User: The target is small ribosomal subunit protein bS20, from unclassified Gammaproteobacteria: MANTKQAEKRNRQNEKNRQNNKWQISRMRTAIKNVRLQIAAKDYAESMNAFKIATSFIDRLESKGKIHCNTAARLKSRLNAAIKALLPVADAS

The starting binder is a nanobody, numbered sequentially along its chain: DVQLQESGGGLVQAGGSLRLSCAASGSISDMLLVGWWRQAPGKEREFVARILLAEDPDLADSVKGRFTISIDSAENTLALQMNRLKPEDTAVYYCFARYDDDYWGQGTQVTVSS

Backbone model:
Amino acid sequence: MANTKQAEKRNRQNEKNRQNNKWQISRMRTAIKNVRLQIAAKDYAESMNAFKIATSFIDRLESKGKIHCNTAARLKSRLNAAIKALLPVADAS
Amino acid sequence: DVQLQESGGGLVQAGGSLRLSCAASGSISDMLLVGWWRQAPGKEREFVARILLAEDPDLADSVKGRFTISIDSAENTLALQMNRLKPEDTAVYYCFARYDDDYWGQGTQVTVSS
């Protein structure tokens, strides 16, 4: 009986963890999609705003060990570069 | 609960090619990460190739230029094209998915003879 109740509690915690992971992945995907939509709209200010939100989700997944640090850095760098490409070329070094 | 099934393994001569495929019960496009790991006898499982968010591929240095990883959205499969195979590529190849949890396939044997 006690082992069965502990197994049921562990199963419920595992399912809650899976739902939390699913939710965080979905929120990050939506945030990145919004960055890309704003880039396509050529809206630098909204792209940067969306990028800050996406970065917070990427960093959260990285801190949980779901994304390797090099992978997270590469993803953020690629998004940032795409946003900066909206700026006039004379500004680029 | 995602289930992964590998196929395409087998025996091939050095210099040859094989294409591995991994069928998934969940949508691969929704997953955080999908990829391939391999384990040779007496060695630890090692990274081969992965795709982040269905669009950002990365490959181990030892297979860059020889292996290509891709997703077929219509068939909902992950593929690993392995060219110019070497005896050192002999291993069990595992499909991996990270979504709401981490999932591994059963593995498929690839044997490269000299």

Where do they meet?

Model: On a largely helical target surface rich in arginine and lysine. The binder's CDR1 lies against target I25, R29, K66 and I67, CDR2 against M28, R36, T71, R74 and R78, and CDR3 against R18, N21, K22 and K66. All structures and outcomes here are computed, with no experimental confirmation. Each trial mutates the template, the best binder so far.

User: Should Y99→D with D100→E, in CDR3, go into affinity maturation?

Model: No; the pair is predicted to undermine binding. Y99 rests against target K22, while D100 touches R18 and K22 and has a backbone hydrogen bond with N21. The variant has no reliable pose, although extra negative charge might seem suited to this surface.

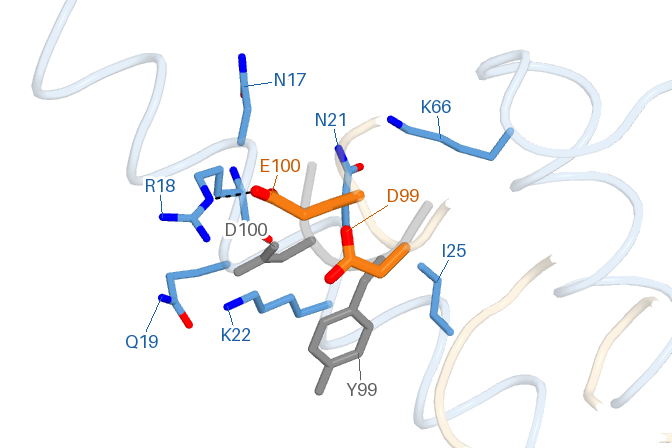
Y99→D and D100→E near target R18, N21 and K22, with old side chains gray, new ones orange and target residues blue. In every panel, a dashed line is a polar contact in that particular model; some don't hold up in repeat predictions, and the text doesn't count them.

User: Is D100→L alone predicted to bind more strongly?

Model: No, more weakly. Leucine removes a negative charge beside target R18 and K22, but with no dependable pose the cause stays open.

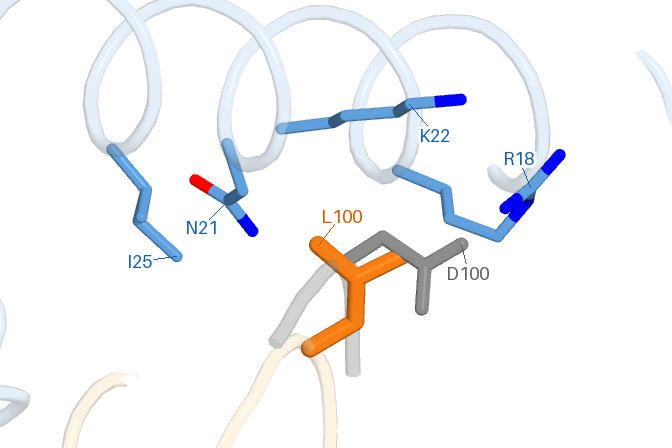
D100→L beside target R18, N21, K22 and I25.

User: With L53→Y in CDR2 and D100→R, would the modelled complex be more or less stable?

Model: Less stable, as modelled. L53 sits against target M28, and the variant cannot be placed reliably. Arginine might be repelled by target R18 and K22, but either mutation could be responsible.

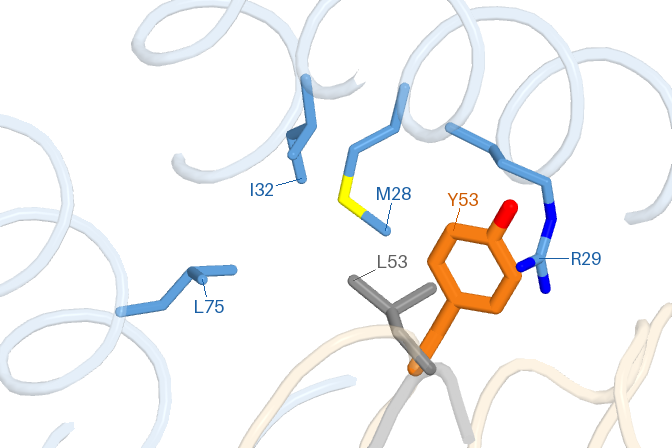
L53→Y laid onto the template's pose, near target M28, R29 and I32.

User: Would L53→F likely compromise the predicted hold?

Model: Yes, the predicted hold loosens and the pose becomes uncertain. Phenylalanine is still hydrophobic, so its rigid ring may simply fit target M28 less well than leucine.

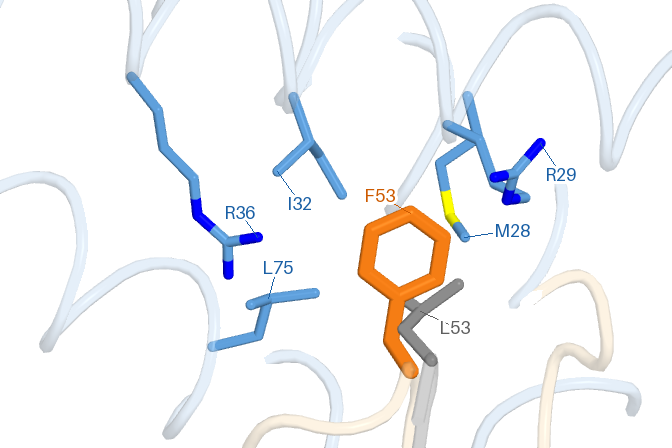
L53→F near target M28, I32 and L75.

User: Is S29→N in CDR1 with L53→Y a favourable change?

Model: No, it is predicted to be unfavourable, with no trustworthy pose. Binder S29 only grazes target R29, so another ring at 53 is the likelier suspect, though unproven.

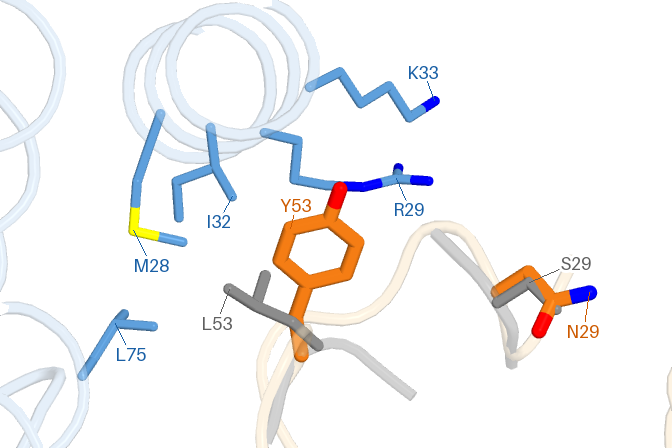
S29→N and L53→Y near target M28, R29 and K33.

User: For E55→G in CDR2, is predicted binding stronger or weaker?

Model: Weaker in the prediction, without a settled pose. Glycine cannot form E55's salt bridge with target R36 and may also loosen the loop.

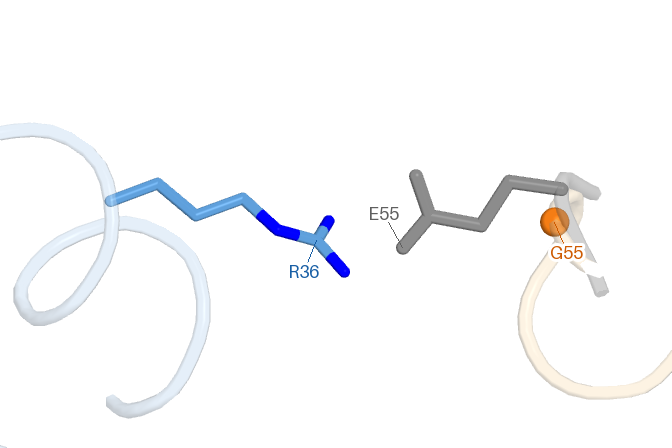
E55→G laid onto the template's pose, beside target R36.

User: Should D30→E, in CDR1, be carried forward?

Model: Yes; it is predicted to boost binding and becomes the template. Both residues have the same backbone hydrogen bond with target R29, so the contacts do not explain the gain.

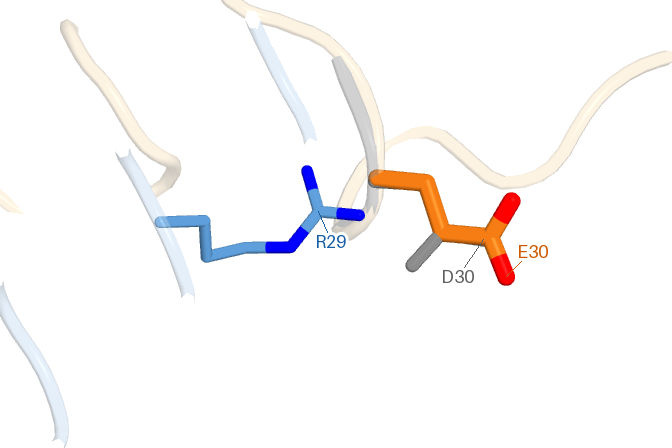
D30→E beside target R29.

User: Is Y99→F with D100→N predicted to bind more strongly?

Model: No, far more weakly, with no credible pose. These modest substitutions remove a hydroxyl and a charge near target K22, and their effects cannot be separated.

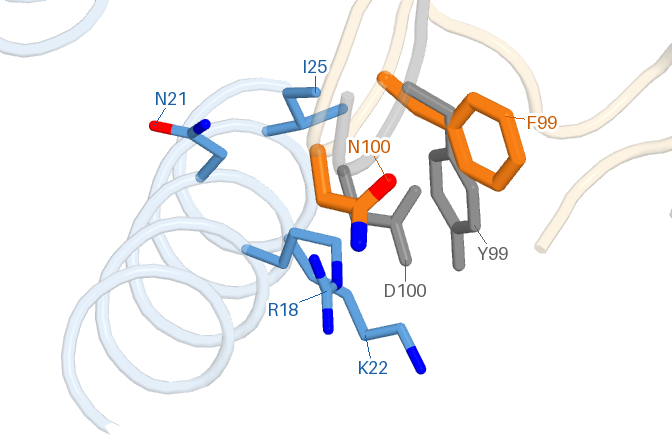
Y99→F and D100→N laid onto the template's pose, near target R18, N21 and K22.

User: Would E30→Y with Y99→L make the modelled complex more or less stable?

Model: Much less stable, as modelled. The pair removes an acid near target R29 and the ring against K22, leaving no reliable pose to show which matters.

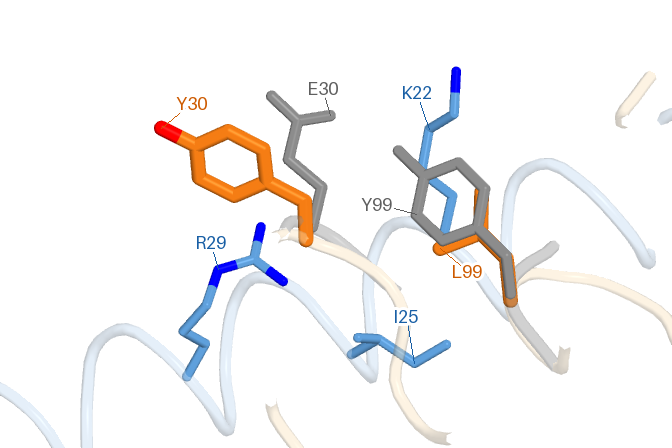
E30→Y and Y99→L laid onto the template's pose, near target K22, I25 and R29.

User: Would D58→Q in CDR2 with R98→Y in CDR3 compromise the predicted hold?

Model: Yes, the predicted hold suffers badly. D58 forms a salt bridge with target R74, while R98 lies along K66 and hydrogen-bonds to its backbone. Both charges disappear, and the variant cannot be positioned with confidence.

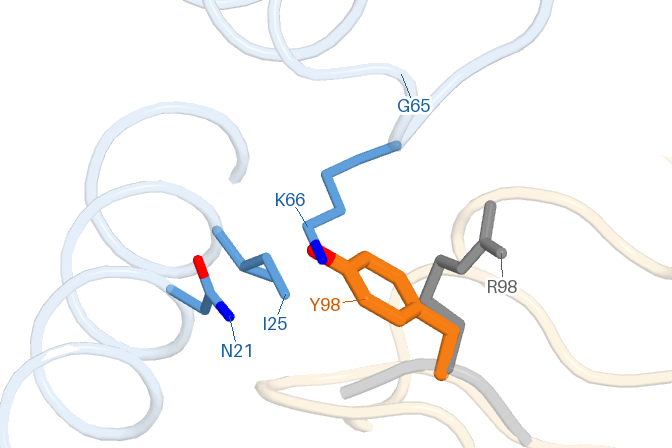
R98→Y laid onto the template's pose, near target G65 and K66.

User: Is L32→F in CDR1 with D101→S in CDR3 favourable?

Model: No, it is predicted to be very unfavourable, and the pose is unresolved. L32 nestles among target I25, K66 and I67, where a ring may be too bulky. Serine also removes the acid touching target R18.

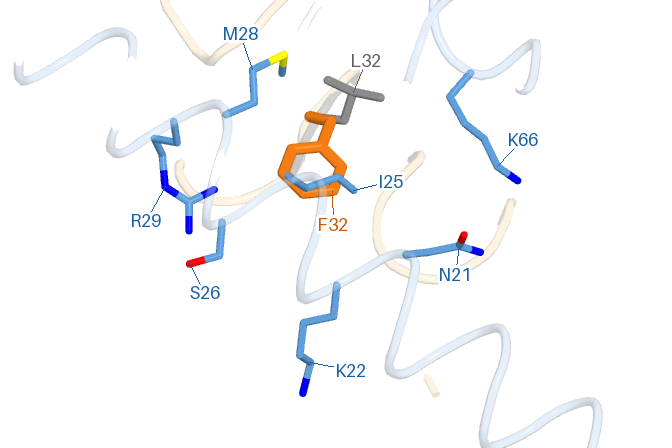
L32→F laid onto the template's pose, near target I25, M28 and K66.

User: For S29→L with D58→F, is predicted binding stronger or weaker?

Model: Stronger in the prediction, and both mutations join the template. Binder position 29 goes from grazing target R29 to a backbone hydrogen bond with it. F58 gives up the salt bridge and only brushes target R74, so that bridge appears dispensable. Neither mutation can take the credit alone.

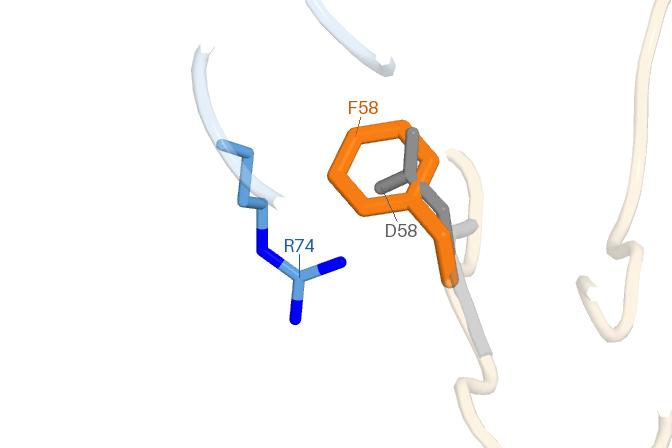
D58→F beside target R74.

User: Should R50→H in CDR2 with D100→L go into affinity maturation?

Model: Yes; the predicted gain is large, making this the template. R50 puts a positive charge near target R74, whereas the smaller, mostly neutral H50 touches and hydrogen-bonds to T71. L100 gives up a backbone hydrogen bond with target N21 but lies against R18, N21 and K22.

Elsewhere, binder L52 moves from target T71 to I67 and L75, and L53 reaches R29, while M31 loses its hydrogen bond with R29 and D56 a salt bridge with R74. Relief of repulsion may help CDR2 settle. Since D100→L alone fares worse on the starting binder, its effect probably depends on the surrounding mutations.

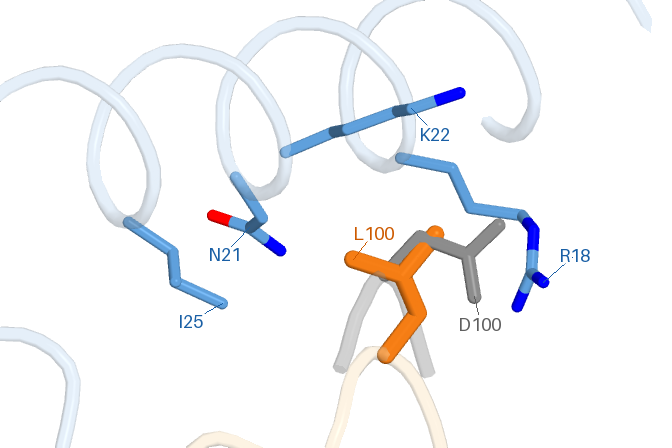
D100→L near target R18, N21, K22 and I25.

User: Is P57→W with F58→G, in CDR2, predicted to bind more strongly?

Model: No, far more weakly. In this template F58 rests against target T71, R74, L75 and R78, while glycine merely skims T71. W57 touches R74 and shifts its backbone hydrogen bond from R78 to R74, and binder L59 loses its own bond there. Tryptophan apparently cannot make up for the lost packing.

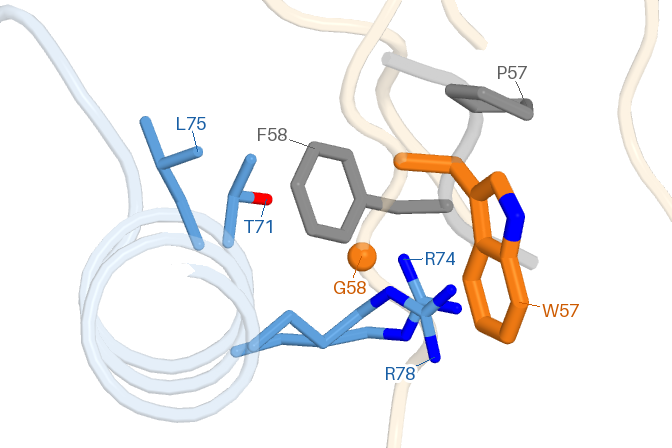
P57→W and F58→G near target T71, R74, L75 and R78.

User: With L32→F alone, would the modelled complex be more or less stable?

Model: Far less stable, as modelled, with no dependable pose. This isolates the mutation and suggests that the space among target I25, K66 and I67 suits a ring poorly.

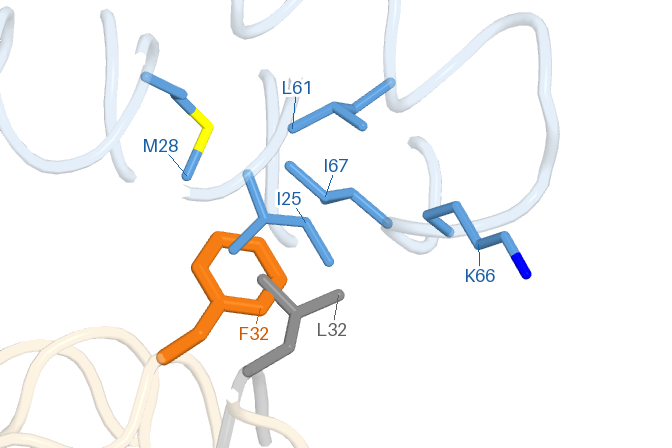
L32→F near target I25, K66 and I67.

User: Would L53→Y with P57→D compromise the predicted hold?

Model: Yes, the predicted hold weakens greatly. Y53 adds target I32 to its contacts with M28 and R29, D57 keeps the backbone hydrogen bond with R78, and binder D61 and L100 gain interactions with R74 and K66. However, E30 loses its bond with target R29 and D56 its contact with L75. The ring, or losing proline's rigidity, may disturb the fit.

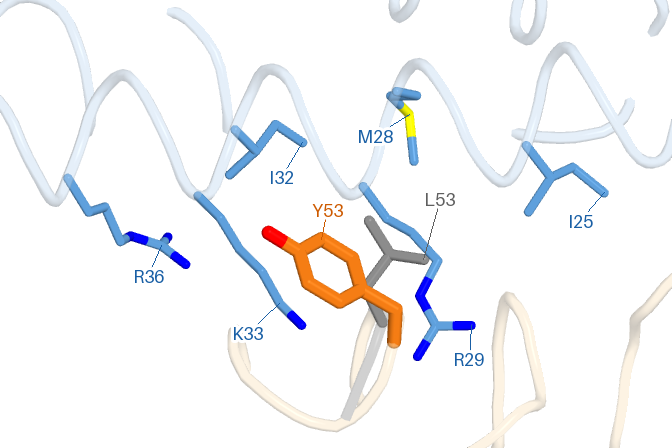
L53→Y near target M28, R29 and I32.

User: Is E55→Q with Y99→D favourable?

Model: No, it is predicted to be strongly unfavourable. E55 now hardly reaches target R36, and Q55 gains a hydrogen bond there. But Y99 now leans on target I25, which aspartate scarcely touches. Losing that hydrophobic contact is the likelier cause.

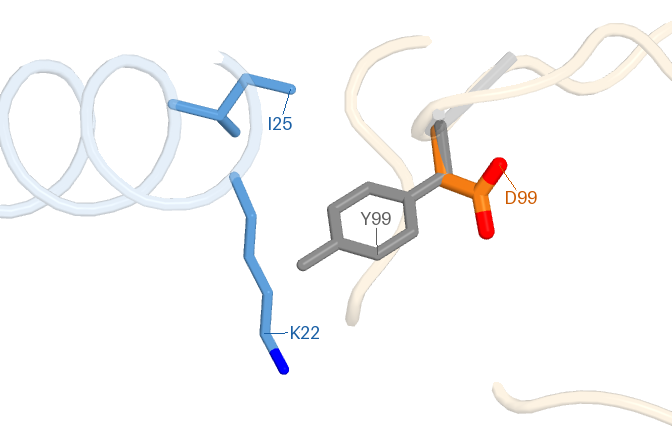
Y99→D near target K22 and I25.

User: For L32→V with P57→K, is predicted binding stronger or weaker?

Model: Much weaker in the prediction, with no reliable pose. Valine may fall short of target I25, K66 and I67, while lysine replaces the proline bonded to R78 with a like charge. Either could be responsible.

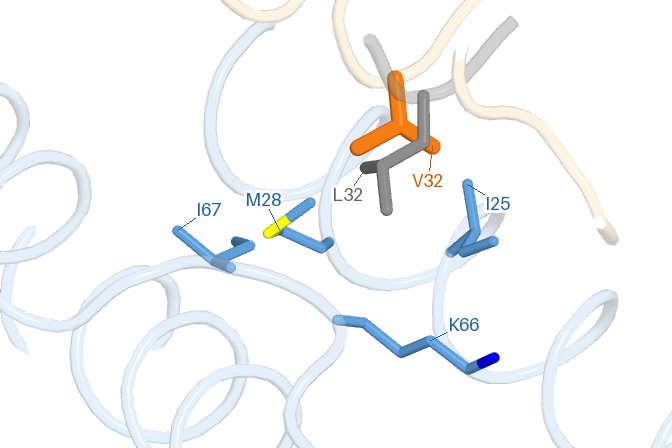
L32→V near target I25, K66 and I67.

User: Which design is best overall?

Model: The one carrying S29→L, D30→E, R50→H, D58→F and D100→L, predicted to bind far better than the start and with a confidently modelled interface: DVQLQESGGGLVQAGGSLRLSCAASGSILEMLLVGWWRQAPGKEREFVAHILLAEDPFLADSVKGRFTISIDSAENTLALQMNRLKPEDTAVYYCFARYLDDYWGQGTQVTVSS

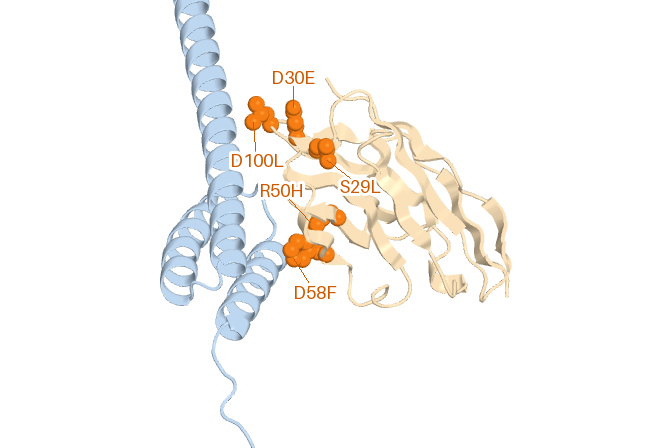
The final complex, target pale blue and binder pale orange, with side chains that differ from the start as orange spheres.

User: What does this target want from a binder?

Model: The predictions favor close nonpolar packing despite the target's positive charge. Leucines at binder 32, 52 and 53 cover target I25, M28, I67 and L75. Aromatics suit 58, against target T71, R74, L75 and R78, and 99, against I25. H50 with L100 is favored as a pair.

Polar contacts surround this packing. Binder L29 and E30 have backbone hydrogen bonds with target R29, as P57 does with R78 and L59 with R74. R98 bonds to the backbone of target G65 and K66, while D56 and D101 form salt bridges with R36 and R18.

The predictions disfavor rings at 32 and 53, glycine at 55 and, with less certainty because those mutations come in pairs, replacing P57 or Y99, shrinking F58, or keeping arginine at 50. Neither added acids nor extra contacts guarantee better predicted binding.